# Side-chain preferences of a minibinder against a DUF433 protein

A phenylalanine on one helix of the target, a DUF433 domain-containing protein from the Telluria group, lies among hydrophobic side chains from three helices of a 91-residue minibinder. All structures here are computed, and the effect of each mutation is inferred from a prediction, with nothing measured.

Target sequence: MIQMAPDILGGMPVFKGTLVPVKRLFDYLLSGKTTARFVNDYPLVSRATAANVLQNDATLFYEDISNALEPMTHV

Starting binder: SKNKKKKKEILEEFVKMLENKIKNSSPDDLSDEARSIFTQVIKILEEILGTDDPKILKKLRKRFRDLLKGASVEIMAILGFILNEAKAKAQ

That phenylalanine is target F61. Mutations always refer to the binder, and each variant is compared with the parent sequence, the best design up to that point.

## 1. F81Q

Binder F81, in helix 4, rests against target K23 and F26. With glutamine in its place, predicted affinity increases, and the variant becomes the parent sequence. Q81 keeps the F26 contact and trades K23 for a hydrogen bond to target D57. In this background, an amide probably helps by serving both an aromatic and an acidic neighbour.

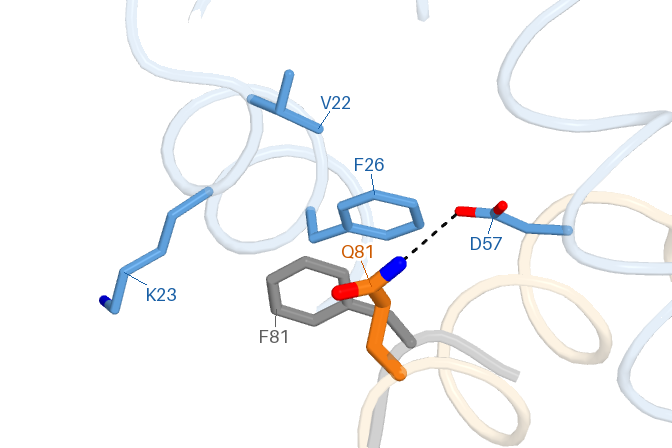
F81Q beside target V22, K23, F26 and D57, with the old side chain gray, the new one orange and target residues blue. Each close-up shows one of several predicted models, with close polar atoms joined by dashes; the description keeps to bonds found in a majority of the models.

## 2. A77L

A77, a helical turn earlier, touches target F26, L54 and D57. Leucine comes out far behind in the prediction and is discarded. The binder has no reliable placement, so contacts cannot explain the loss. The branched shape of leucine may fit poorly here.

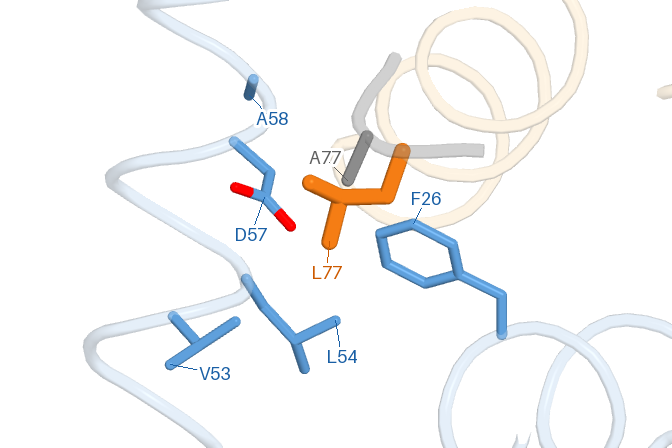
A77L with target F26, V53, L54, D57 and A58.

## 3. S1D + F14L + R61K

S1 grazes target M72, and F14 in helix 1 lies against target F61 and I65. R61 in helix 3 touches target L69 and P71 and hydrogen-bonds to the L69 backbone.

The combination is predicted to be deleterious and is dropped. D1 has no stable partner, L14 only brushes I65, and K61 keeps L69 but loses P71. Reduced cover over target F61 is a plausible cause, although no mutation is isolated.

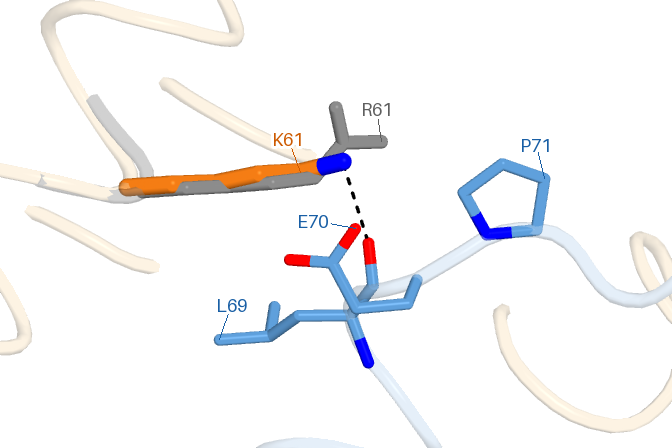
R61K with target L69, E70 and P71.

## 4. F14L + I78Y + L83P

F14 and helix 4 residue L83 both contact target F61 and I65, with L83 also reaching target D64. I78 meets target L29 and L30. Predicted affinity decreases sharply, and the parent sequence stands. No dependable complex emerges. Proline may disrupt helix 4, since it lacks a backbone amide hydrogen, but the other mutations could contribute.

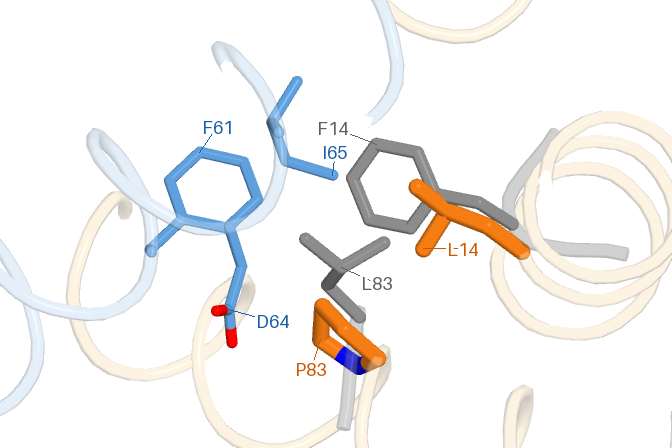
L83P and F14L with target F61, D64 and I65.

## 5. D29T + R61M + L83F

Loop residue D29 skims target L30 and S31, R61 engages target L69 and P71, and L83 covers target F61, D64 and I65. This variant comes out ahead in the prediction, and all three mutations are carried forward.

T29 remains peripheral, M61 gives up the backbone hydrogen bond and lies on target L69 and T73, and F83 keeps the leucine's partners. Binder L11 and L45 also gain contacts with target I65 and L69, respectively. Closer nonpolar packing along this target helix may explain the shared gain.

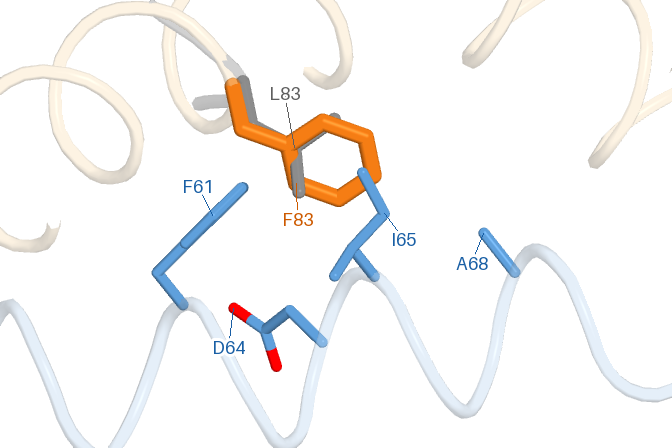
L83F with target F61, D64, I65 and A68.

## 6. L57R + L68F + K69R

In helix 3, L57 grazes target M72, L68 sits against target F61 and Y62, and K69 brushes Y62. Mutating them together lowers predicted affinity, so none is kept. R57 settles onto M72, F68 retains both aromatic partners, and R69 has no lasting contact. The contacts offer no clear explanation, though a rigid ring may fit less well at position 68.

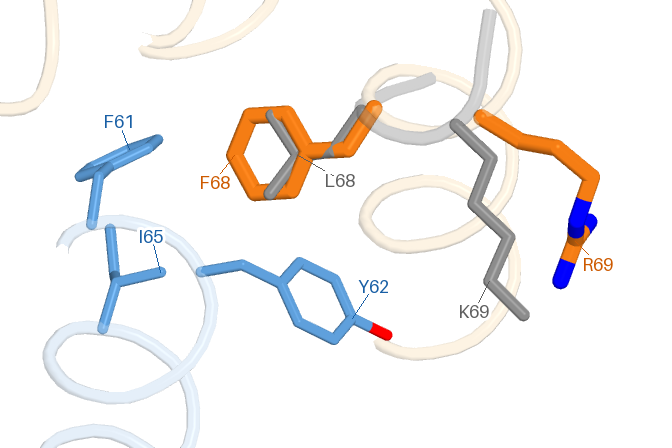
L68F and K69R with target F61, Y62 and I65.

## 7. R65Q

R65, in helix 3, makes only a glancing contact with target Y62. Its replacement is predicted to be neutral and is not adopted. Q65 is equally peripheral, suggesting that the positive charge contributes little.

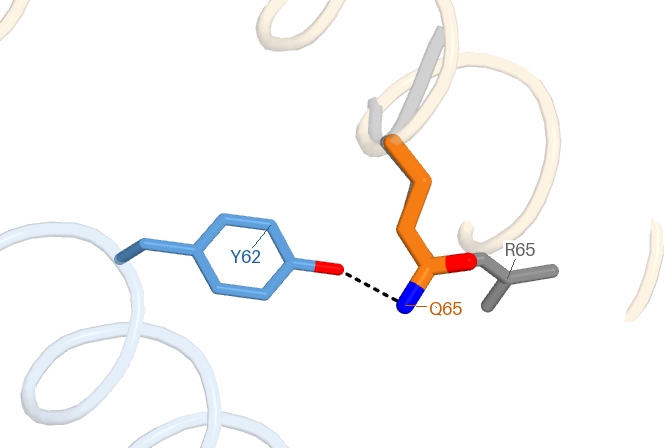
R65Q with target Y62.

## 8. L57I

L57 lies just within reach of target M72. With isoleucine, predicted affinity is essentially unchanged, and the parent sequence remains. I57 contacts target M72 and T73, and binder K58 also reaches T73. Extra contact near the end of the target chain seems to add little.

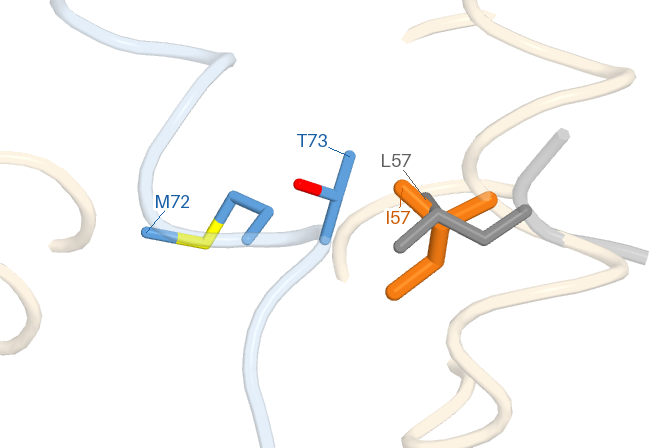
L57I with target M72 and T73.

## 9. S31G + L57A + A77Y

Loop residue S31 forms a backbone-to-backbone hydrogen bond with target L30, L57 grazes target M72, and A77 now touches target F26 and L54. The set is predicted to be beneficial and becomes the parent sequence.

G31 preserves the hydrogen bond, which needs no side chain, and A57 meets target T73. Y77 spreads across target L25, F26, L29, L54 and D57. Binder E74 gains a hydrogen bond to target T35, and binder I82 reaches F26.

Tyrosine is the likeliest contributor, though it is not tested alone. Size by itself cannot then explain the earlier leucine result: a flat ring may fit where a branched chain does not, or the intervening mutations may matter.

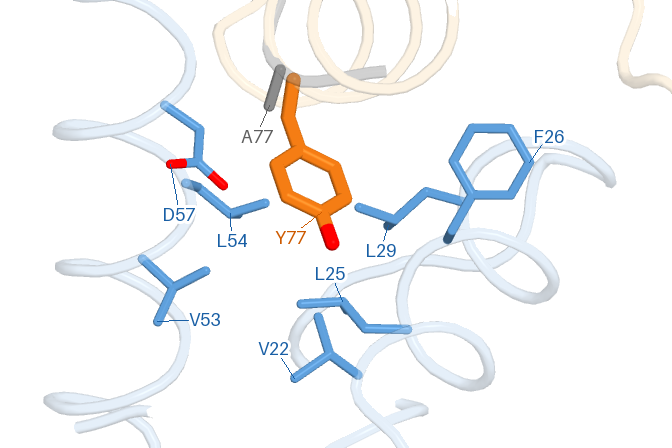
A77Y with target V22, L25, F26, L29, V53, L54 and D57.

## 10. E9K + M61K + R65Q

E9 in helix 1 has no stable target partner, M61 lies on target L69 and T73, and R65 now rests on target Y62. The variant comes out level in the prediction and is set aside. K9 stays unengaged, while K61 and Q65 keep their packing and add, respectively, a salt bridge to target E70 and a hydrogen bond to target S66. Such bonds may merely repay the cost of displacing water.

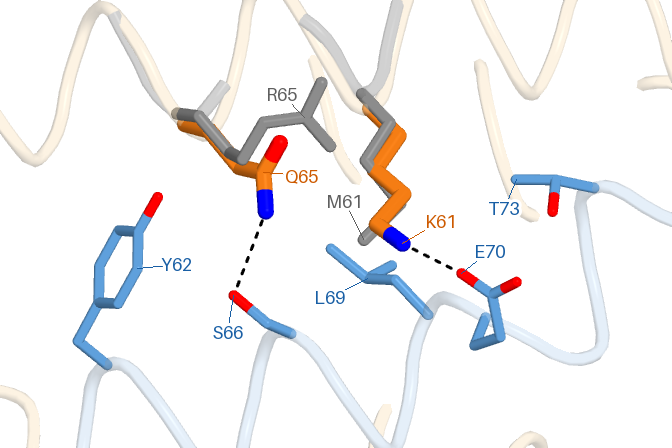
M61K and R65Q with target Y62, S66, L69, E70 and T73.

## 11. K7V + I48V + R65Q

K7 in helix 1 contacts target A68 and P71, I48 in helix 2 contacts target L69 and M72, and R65 meets target Y62. Predicted affinity holds steady, and the mutations are not retained. V7 exchanges P71 for M72, V48 loses L69, and Q65 again bonds to target S66. This end of the interface appears to tolerate some repacking.

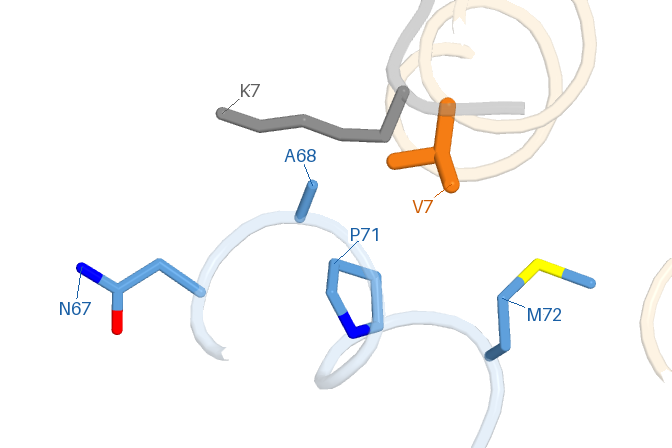
K7V with target N67, A68, P71 and M72.

## 12. L79R

L79, in helix 4, presses against target F61. Arginine is predicted to be strongly deleterious and is rejected. No trustworthy bound arrangement results. A long, charged side chain probably cannot be accommodated in the hydrophobic cluster around F61.

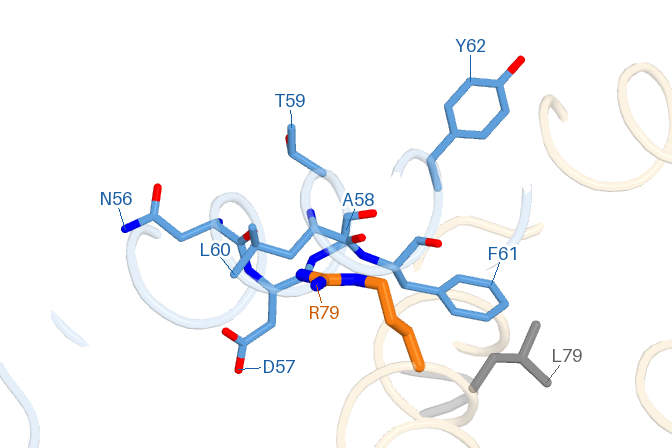
L79R laid onto the parent's pose, with target N56, D57, A58, T59, L60, F61 and Y62.

## 13. K4R

K4, early in helix 1, touches target P71 and M72. The prediction shows no appreciable change, so lysine stays. R4 keeps both contacts and adds a hydrogen bond to the P71 backbone, which may be too exposed to matter.

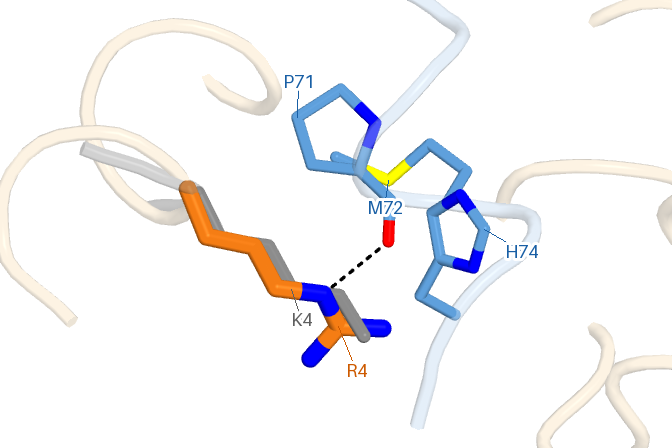
K4R with target P71, M72 and H74.

## 14. T29W + A57Q + L68W

T29 skims target L30 and S31, A57 meets target T73, and L68 lies against target F61 and Y62. The variant falls far behind in the prediction and is discarded.

W29 remains marginal, and Q57 only brushes target P71. W68 adds target A58 to its partners, but binder M76 loses Y62, M61 loses T73 and K4 loses target P71. The bulky indole may wedge the helices apart. This would agree with the L68F variant, although both carry other mutations.

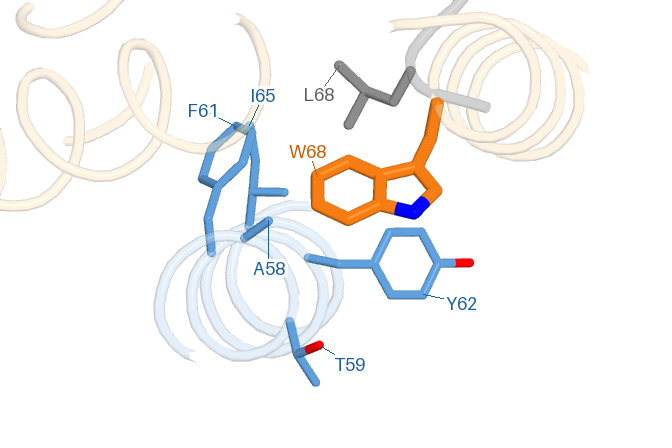
L68W with target A58, T59, F61, Y62 and I65.

## 15. F14K + D28E + I82M

F14 covers target F61 and I65, loop residue D28 grazes target S31, and I82 in helix 4 touches target F26. A large decrease in predicted affinity leaves the parent sequence in place. M82 retains F26, but K14 and E28 have no lasting contacts, and the backbone bond from binder G31 to target L30 disappears. Replacing an aromatic ring with a charge beside F61 is the most plausible cause.

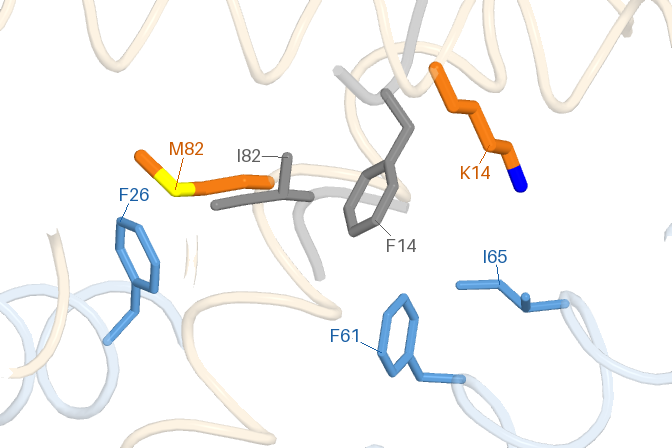
F14K and I82M with target F26, F61 and I65.

## 16. G31S + Q81F + F83L

These mutations restore starting residues. G31 bonds to the target L30 backbone, Q81 engages target F26 and D57, and F83 covers target F61, D64 and I65. Together they are predicted to be neutral, and the parent sequence is kept.

S31 and L83 preserve their contacts, while F81 returns to target K23 and F26 without the D57 bond. Binder E74 also loses its bond to target T35. The earlier advantage of Q81 may therefore depend on background, perhaps fading once Y77 occupies the same region.

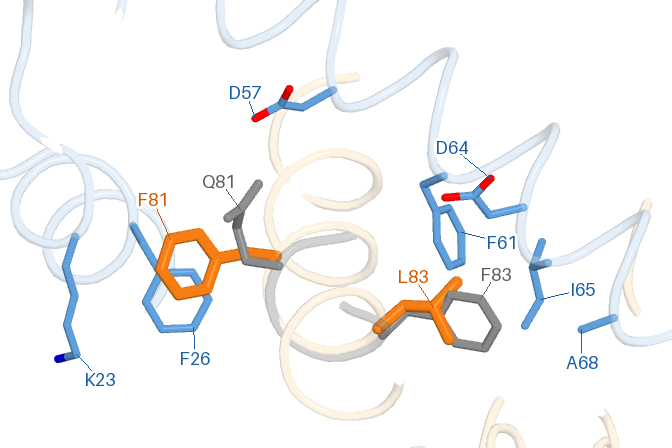
F83L and Q81F with target K23, F26, D57, F61, D64, I65 and A68.

## What the predictions favor

The best design is variant 9, which carries D29T + S31G + L57A + R61M + A77Y + F81Q + L83F and comes out far ahead of the start in the prediction.

Final binder: SKNKKKKKEILEEFVKMLENKIKNSSPDTLGDEARSIFTQVIKILEEILGTDDPKIAKKLMKRFRDLLKGASVEIMYILGQIFNEAKAKAQ

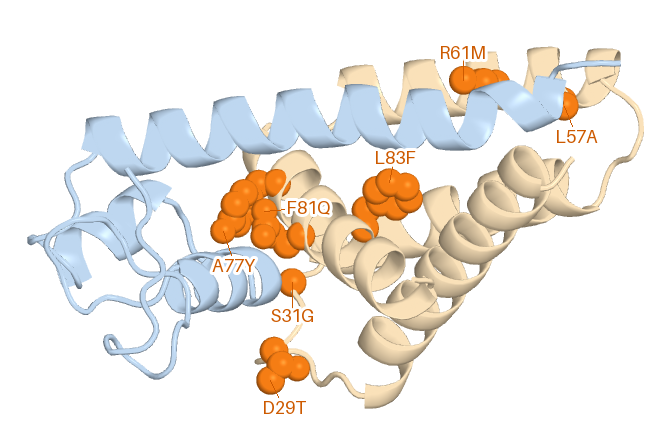
The final complex, with the target pale blue, the binder pale orange and side chains that differ from the start as orange spheres.

The predictions favor a close-fitting hydrophobic cluster around target F61, Y62 and I65. It consists of phenylalanine at binder position 14, leucine at 68 and 79, methionine at 76, and phenylalanine or leucine at 83. Beside it, binder Y77 and I78 cover the nonpolar patch around target F26 and L29, while position 81 accepts glutamine or phenylalanine. Binder K87 pairs with target D64, though its importance is untested.

Binder positions 4, 7, 57, 61 and 65 appear more permissive, and added polar bonds at this rim bring no predicted gain. The clearest mutations to avoid are arginine at 79 and leucine at 77, each tested alone. Evidence from combined mutations also argues against losing F14, placing an aromatic ring at 68, or introducing proline into helix 4.